# Side-chain changes at a nanobody interface with an R3H domain-containing protein

The target is an R3H domain-containing protein from an unclassified member of the Parcubacteria group; the sequence used may be a single domain of it.

Target sequence: MEIMGLKNYLEELLAKIGFQNFEIETQEIPTEKFVKFMIKTDSQDESSGLLIGKGGENLWAFETVLKTILQKMKNDSEWRVSLDVNNYRTIYEEKLREFARKAAYQVALTKKPMELPPMSPKDRRVIHLEISLRSDVMTESIGEGKERHIIIKPQEEE

The binder is a nanobody, with residues numbered sequentially along the chain rather than by an antibody convention.

Starting nanobody: QVQLVESGGGLVQPGGSLRLSCAASGFITRIALMGWYRQAPGKQRELVARFVDDGRITYADSVKGRFTISGDNAKNTVYLQMNSLKPEDTAVYYCNAMTLSSGGGDTPKNYWGQGTQVTVSS

This is the structural model for those sequences.
């Protein structure tokens, strides 16, 4: 019920922005308090570019609005929303995972720490989760604000 | 902060089954993943299976098709169903949880249980 209402809200929002030909796929995992919306359109560079914005800024803003609405509907601030358009976030995150795997391999091989470029909290989460699959390196976030980034280190023996 | 309690280990014949459970307690609202690792005598601790809070599941190649991880994040519990057990599965099995705070970009913290012995006897 509430997820259907949120989906309807998103459809109305897209229509008001001027989008007419789109489809929204929904994935809900209630035990994780998680819902994902995937917007599919016919044209990637014409309609999706406006939704995504420069560097994904618009997509993130829409996601934040949806999250706020859902958390109010559920009266529960633990609910999370993921919003994507034509797999833009999915493809971006997989490239980020590939980058993380290569960096972790180098640290494991050389036994020397590596500092990654500054990144958003969402990007750092993707990297932290990906590198957690292995036991030979560890990660931490260091720095503040726009300078905050990940350092990958060799895992110290017990 | 977070405490992990494993149960379900024991002695079993080859081909048998066991079900491990791990319950998390304490300040658990930030758990991003839970999983199982194992350590056989003289070997390094290795991943067995993990369950991420977005539904993704990863298995070690050596256990695919035989082991199944499932989770109930509402209860902060993860289970490992181990079927078709082999002597090579003999190890101490450790539950792991990893927390990520505020948007997921902060330094992860890892928590470990004390382990539960699984022995697949000769």
């Amino acid at each position: 019920m509430e997820i259907m209402g949120l989906k309807n809200y998103l459809e109305e929002l897209l229509a008001k922005i001027g989008f007419q030909n789109f489809e929204i796929e929904t994935q809900e995992i209630p035990t994780e308090k998680f819902v994902k919306f995937m917007i599919k359109t016919d044209s990637q560079d014409e309609s999706s570019g406006l939704l995504i914005g420069k560097g994904g800024e618009n997509l993130w803003a829409f996601e934040t609005v949806l999250k706020t609405i859902l958390q109010k509907m559920k009266n529960d601030s633990e609910w999370r929303v993921s919003l994507d358009v034509n797999n833009y976030r999915t493809i971006y995150e997989e490239k980020l995972r590939e980058f993380a795997r290569k960096a972790a391999y180098q640290v494991a091989l050389t036994k020397k720490p590596m500092e990654l470029p500054p990144m958003s909290p969402k990007d750092r989460r993707v990297i932290h989760l990906e590198i957690s699959l292995r036991s030979d390196v560890m990660t931490e976030s260091i720095g503040e604000g726009k300078e905050r980034h990940i350092i990958i280190k060799p895992q110290e023996e017990e | 902060q977070v405490q992990l309690v494993e149960s379900g280990g024991g002695l079993v014949q080859p081909g048998g089954s066991l079900r491990l459970s791990c319950a998390a307690s304490g300040f658990i609202t930030r758990i991003a993943l839970m999983g199982w690792y194992r350590q056989a005598p003289g070997k390094q601790r290795e991943l067995v299976a993990r369950f991420v809070d977005d539904g993704r599941i990863t298995y070690a190649d050596s256990v695919k098709g035989r082991f199944t991880i499932s989770g109930d994040n509402a209860k902060n519990t993860v289970y490992l169903q181990m079927n078709s057990l082999k002597p090579e599965d003999t190890a101490v099995y450790y539950c792991n949880a990893m927390t990520l705070s505020s948007g997921g970009g902060d330094t992860p913290k890892n928590y470990w249980g004390q382990g539960t012995q699984v022995t697949v006897s000769s």

The site centers on a target helix bearing Pro121, Arg124, Arg125, His128, Leu129, Ser132 and Leu133. Glu140, Ser141 and Arg148 lie on one flank, and Glu32, Phe34 and Arg80 on the other. All structures and binding changes here are computed, not measured. Each mutant is built on the running best, initially the starting nanobody, and compared with it.

## CDR2 and CDR3 along the central helix

The R50F+P108F mutant shows a large loss in predicted affinity. In the starting binder, Arg50 of CDR2 hydrogen-bonds to target Ser132 and lies against Leu133, while Pro108 of CDR3 rests on target His128. Phenylalanine cannot form that hydrogen bond, and at 108 it replaces a compact, backbone-restraining ring with a bulky one. Either could matter, but the mutant has no reliable modelled placement to inspect.

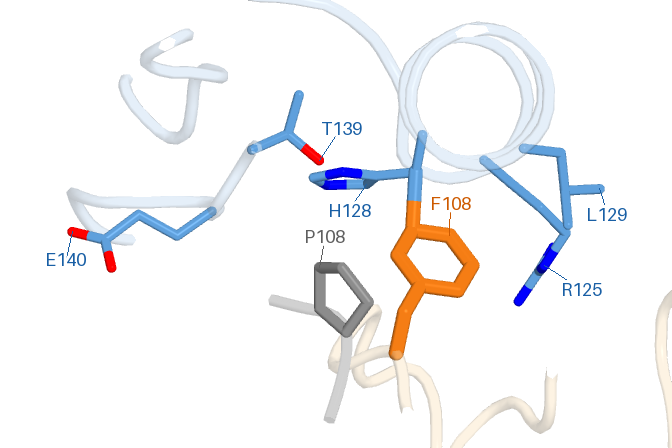
P108F near target Arg125, His128, Leu129, Thr139 and Glu140, with the old side chain in gray, the new one in orange and target residues in blue. Here and below, any dashes link polar atoms that lie close in one sampled model; only those that persist from model to model count as bonds in the text.

The R56K+G104D mutant is expected to gain affinity for the target. Lysine at CDR2 position 56 remains a positive charge near target Arg97. In CDR3, Gly104 only grazes the helix, whereas Asp104 forms a salt bridge with target Arg124 and a backbone hydrogen bond to Arg148. Binder Asp106 also gains bonds to target Arg124 and Ser141, while Gly105 loses its own. An acid suits this arginine-rich patch and is the likelier contributor, although it is not tested alone. Both changes are carried forward.

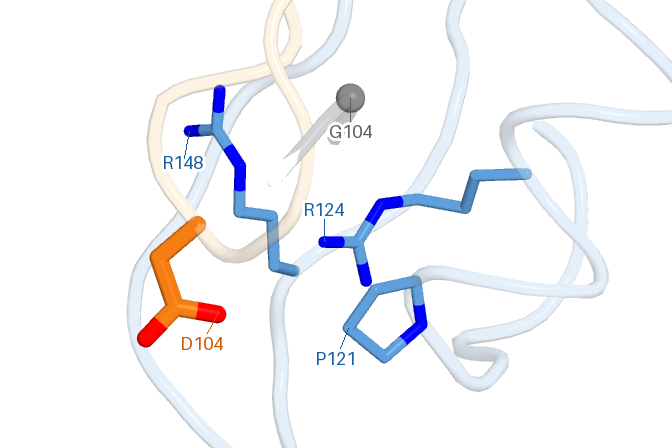
G104D with target Pro121, Arg124 and Arg148, the old binder laid onto the new pose.

Introduced into the running best, R30K+L100V produces a loss in predicted binding. Binder Arg30, in CDR1, is only marginally in contact with target Glu78, and lysine finds no stable partner. Leu100, in CDR3, lies across target Arg125, His128 and Leu129, but the shorter valine just brushes Arg125. Binder Asp106 also loses its backbone bond to target Ser141. Poorer coverage of the helix is a plausible cause.

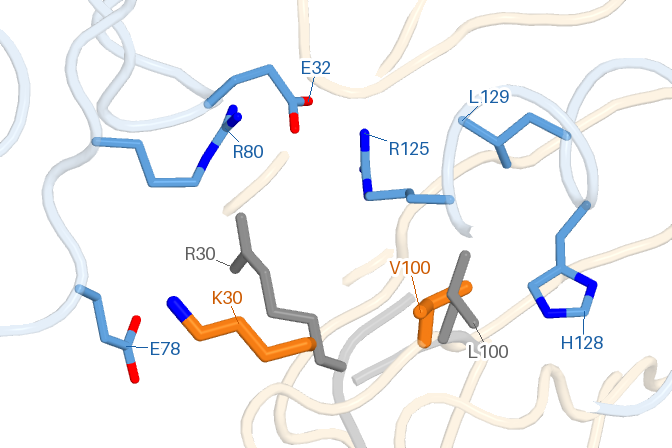
L100V and R30K with target Glu32, Glu78, Arg80, Arg125, His128 and Leu129.

Swapping in L33A+D106V leaves the nanobody a stronger predicted binder. CDR1 position 33 has little target contact with either side chain. At 106, valine gives up the aspartate's salt bridges to target Arg124 and Arg148 and instead nestles against Pro121, Arg124 and Arg125, keeping the backbone bonds to His128 and Ser141. Arginine has a nonpolar stem, so a small hydrophobic group can suit even this charged patch.

Elsewhere, binder Val52 and Met98 gain packing on target Leu129 and His128, respectively, and binder Arg30 bonds to the backbone of target Glu32. The smaller Ala33 may help these residues settle, so the credit cannot be divided. Both changes join the running best.

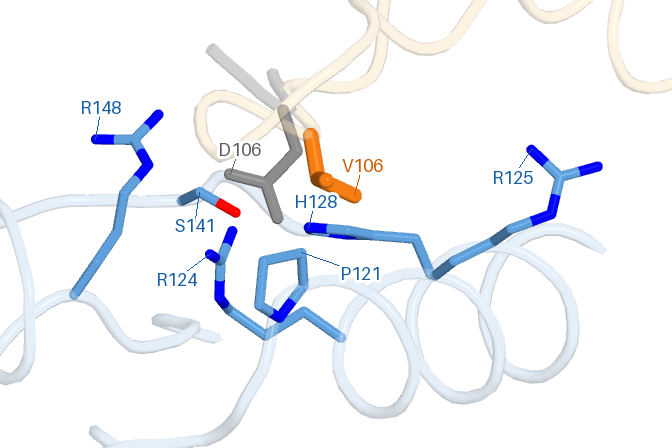
D106V with target Pro121, Arg124, Arg125, His128, Ser141 and Arg148.

The outcome of R50K+T107I is a large loss of predicted binding. Lys50 still bonds to target Ser132 and touches Leu133, but its backbone partner shifts from Leu129 to Ser132. In CDR3, Thr107 sits at the fringe of target Ser141 and Arg148, and isoleucine makes no lasting contact. Binder Asp104 loses its backbone bond to target Arg148. These modest differences do not fully explain the size of the loss.

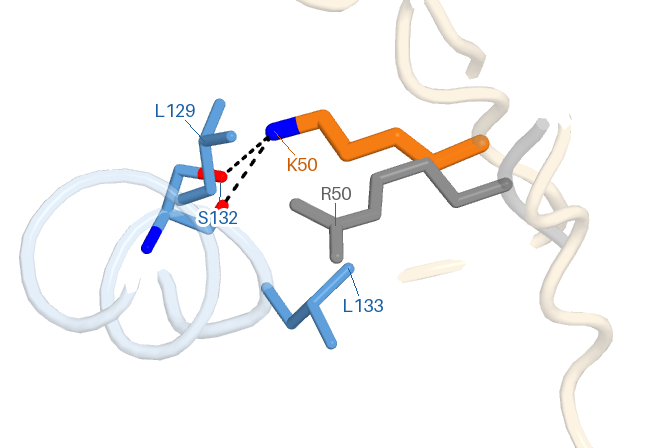
R50K with target Leu129, Ser132 and Leu133.

Owing to R50Y+D53A+T58P+L100P, the modelled complex weakens greatly, and no dependable pose emerges. All the replaced residues contact the target: Arg50 and Thr58 lie on target Leu133, Leu100 covers the helix, and Asp53 of CDR2 forms salt bridges with target Arg80 and Arg125. Alanine removes that charge, and the prolines may distort the backbone. No single change can be blamed.

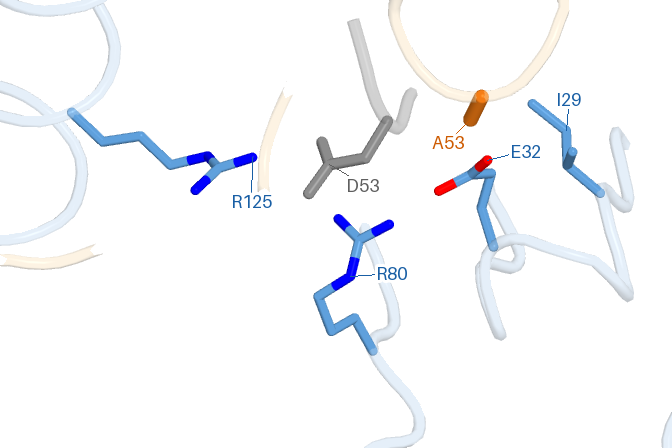
D53A with target Ile29, Glu32, Arg80 and Arg125, the mutant laid onto the earlier design's pose.

## The target's arginines and their surroundings

For G55N+V106P, predicted affinity falls sharply. Binder position 55, in CDR2, is peripheral, skimming target Ile29 as glycine and Glu32 as asparagine. Pro106 retains the valine's contacts and adds packing on target His128, so local contacts do not account for the result. Binder Arg30 and Asp53, however, lose hydrogen bonds to target Glu32 and Arg80, respectively. Replacing a flexible glycine or introducing a rigid proline may shift the loops.

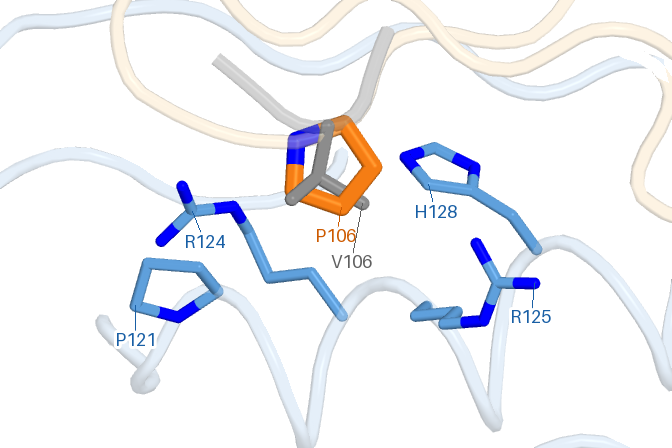
V106P with target Pro121, Arg124, Arg125 and His128.

The D53N+V106Y mutant is expected to lose affinity. Asn53 keeps its packing and its backbone bond to target Arg80, and hydrogen-bonds to Arg125, but a neutral amide cannot form salt bridges. Tyr106 keeps the backbone bonds and touches target Pro121, yet loses the packing on Arg124 and Arg125, suggesting that the ring fits less well than valine. Binder Arg30 also loses its bond to the target Glu32 backbone. Small packing gains at binder Arg50 and Thr107 apparently do not compensate.

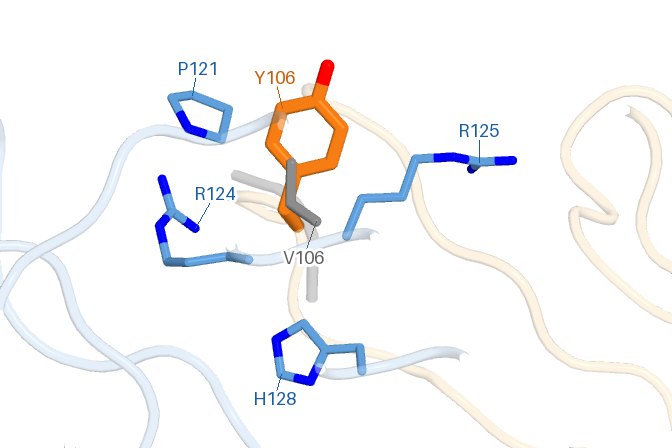
V106Y with target Pro121, Arg124, Arg125 and His128.

In the running best, R30G+A33P+D53N+L100T produces a large loss in predicted binding. Glycine removes the salt bridge that binder Arg30 now makes with target Glu32, asparagine neutralizes position 53, and threonine offers the helix less nonpolar surface than Leu100. Pro33 may also strain CDR1. The mutant cannot be placed with confidence, so these explanations rest on the earlier structure.

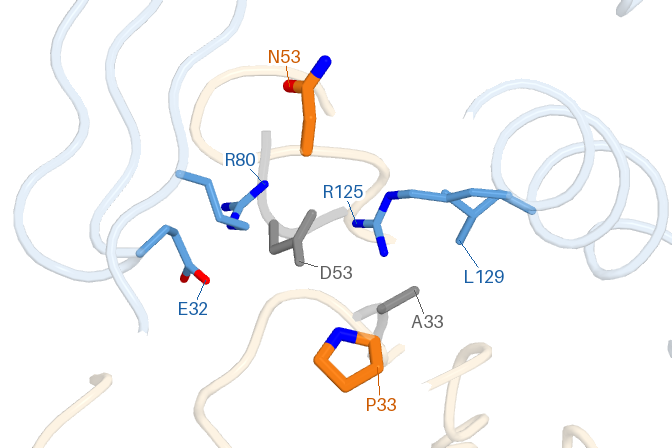
D53N and A33P with target Glu32, Arg80, Arg125 and Leu129, the mutant laid onto the earlier design's pose.

Swapping in L100T+T107E gives a weaker predicted binder. Glu107 engages the target more than threonine does, lying against Ser141, bonding to its backbone and forming a salt bridge with Arg148. Thr100, however, has no persistent contact, and binder Val52 and Thr58 lose their packing on target Leu129 and Leu133. The loosened hold on the helix probably outweighs the new polar bonds.

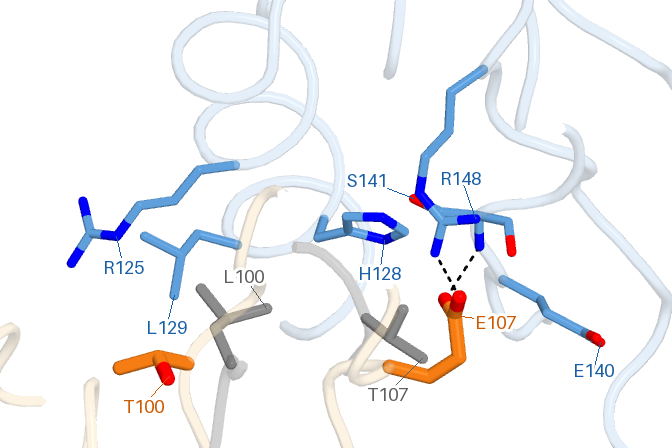
T107E and L100T with target Arg125, His128, Leu129, Glu140, Ser141 and Arg148.

## The helix face and the neighboring strand

The result of R50W+F51H is a large loss of predicted binding. Trp50 still hydrogen-bonds to target Ser132 and packs against it and Leu133, but lacks the arginine's bond to the Leu129 backbone. In CDR2, Phe51 rests on target Glu32, which the smaller, more polar histidine hardly reaches. Every replacement of Arg50 tried loses or lacks evidence of that backbone bond, which suggests that arginine's reach matters, though each comes with other changes.

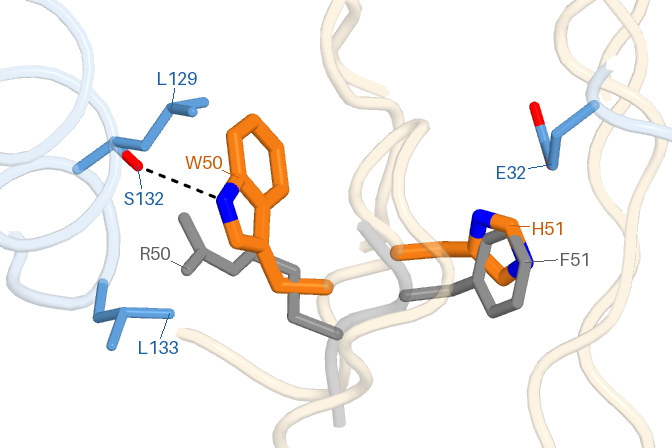
R50W and F51H with target Glu32, Leu129, Ser132 and Leu133.

With L100T+P108N, the modelled complex weakens greatly and its pose is uncertain. The changes remove Leu100 from the helix and Pro108 from target His128 and Thr139. The loss exceeds that of L100T+T107E, which may reflect either the missing proline or the absence of the contacts made by Glu107.

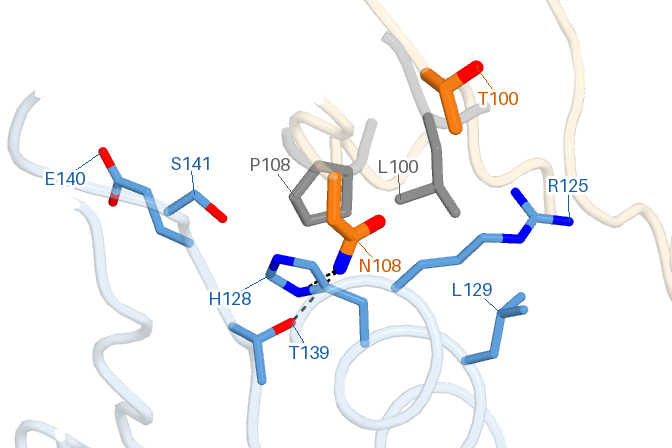
P108N and L100T with target Arg125, His128, Leu129, Thr139, Glu140 and Ser141.

The T29S+G103A+T107N+N110S mutant shows a gain in predicted affinity. Binder Ser29 in CDR1 and Ala103 and Ser110 in CDR3 make no sustained target contact, and the residues they replace make little or none. Asn107 lies against target Ser141 and hydrogen-bonds to its backbone, a natural role for an amide beside a strand. Binder Arg50 gains packing on target Leu129, while Leu100 and Asp104 lose contacts with target Arg125 and Arg124, respectively. Asn107 is the most visible explanation, but indirect effects of the others remain possible. All four changes are kept.

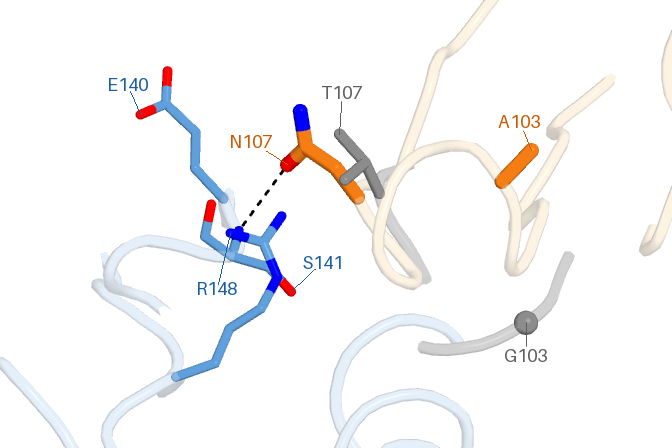
T107N and G103A with target Glu140, Ser141 and Arg148.

The F51W+G105P mutant is expected to lose much of its affinity. The larger Trp51 makes only glancing contact with target Glu32, where phenylalanine packs. Gly105, in CDR3, bonds through its backbone to target Arg124 and Arg148, whereas proline loses steady contact. Proline lacks an amide hydrogen and cannot adopt many glycine conformations, so it may reshape the loop. Binder Arg30, Arg50 and Leu100 also lose some packing.

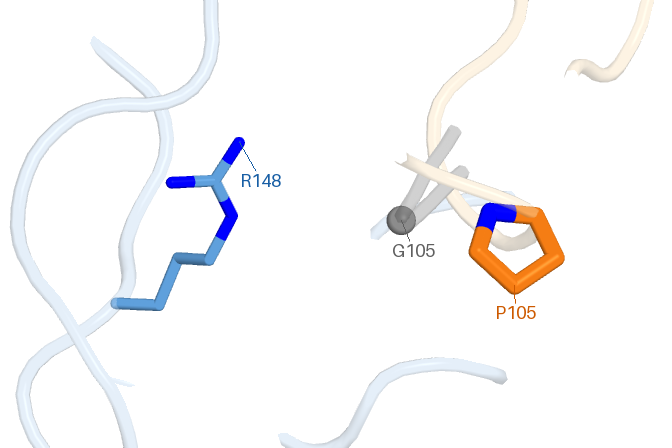
G105P with target Arg148.

Introducing L100F+P108I produces a large loss in predicted binding. Phe100 contacts target Arg125 instead of His128 and Leu129, suggesting that added bulk cannot substitute for leucine's shape. Ile108 still rests on target His128, though without proline's backbone restraint. Binder Arg50 and Arg30 lose their packing on target Leu129 and Arg80, respectively.

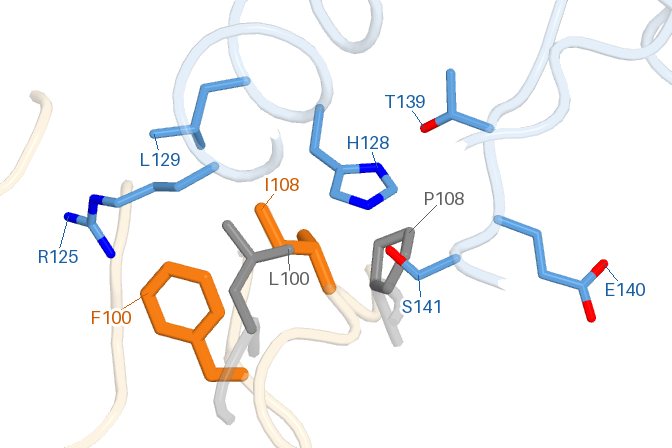
P108I and L100F with target Arg125, His128, Leu129, Thr139, Glu140 and Ser141.

Swapping in D53N+D54E leaves a weaker predicted binder. Asn53 retains only faint contact, losing the salt bridges to target Arg80 and Arg125 and the backbone bond to Arg80. Its CDR2 neighbor Glu54 stays against target Phe34 and reaches Arg80 with a new salt bridge. Binder Met98 and Leu100 gain helix contacts, while Arg30 and Arg50 lose packing. Moving the charge along the loop apparently does not replace an acid seated between the arginines.

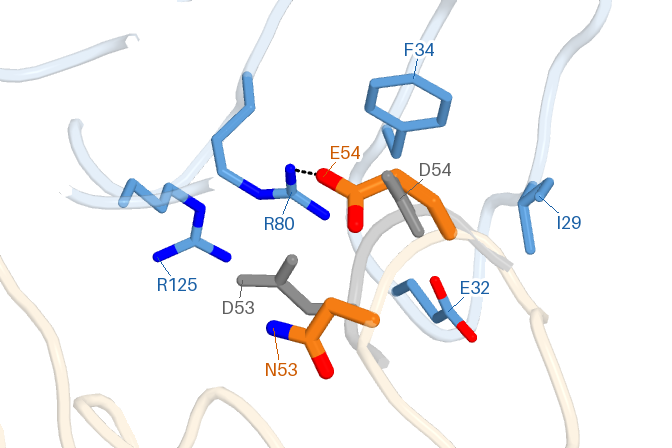
D53N and D54E with target Ile29, Glu32, Phe34, Arg80 and Arg125.

## What the target wants from a binder

The overall best design carries T29S+L33A+R56K+G103A+G104D+D106V+T107N+N110S. Its predicted binding is far better than that of the starting nanobody, and its interface is modelled with confidence.

Final nanobody: QVQLVESGGGLVQPGGSLRLSCAASGFISRIAAMGWYRQAPGKQRELVARFVDDGKITYADSVKGRFTISGDNAKNTVYLQMNSLKPEDTAVYYCNAMTLSSADGVNPKSYWGQGTQVTVSS

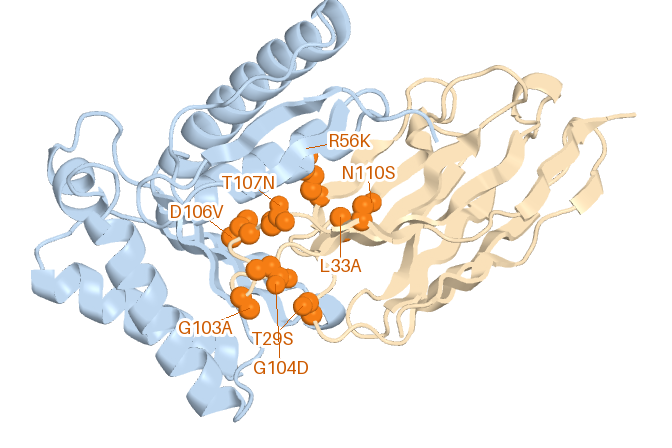
The whole final complex, with the target in pale blue, the binder in pale orange and side chains that differ from the start as orange spheres.

Along the central helix, the predictions favor arginine at binder position 50, bonding to target Leu129 and Ser132, and leucine at 100, covering target His128 and Leu129. Binder Leu47, Val52, Thr58, Met98 and Pro108 complete the packing, and Tyr37 bonds to the target Ser132 backbone. On one flank, the predictions favor aspartate at 53 between target Arg80 and Arg125, with Phe51 and Arg30 against target Glu32. On the other, they favor a CDR3 run of Asp104, Gly105, Val106 and Asn107, which combines backbone hydrogen bonds with compact nonpolar packing and an amide beside target Ser141.

The predictions disfavor replacing binder Arg50, Phe51 or Pro108, neutralizing Asp53, shortening or enlarging Leu100, placing proline at 105 or 106, and placing tyrosine at 106. Because every mutant combines changes, these preferences are inferences. Overall, the modelled interface rewards side chains that fit the helix closely, and an added salt bridge does not reliably make up for contacts lost elsewhere.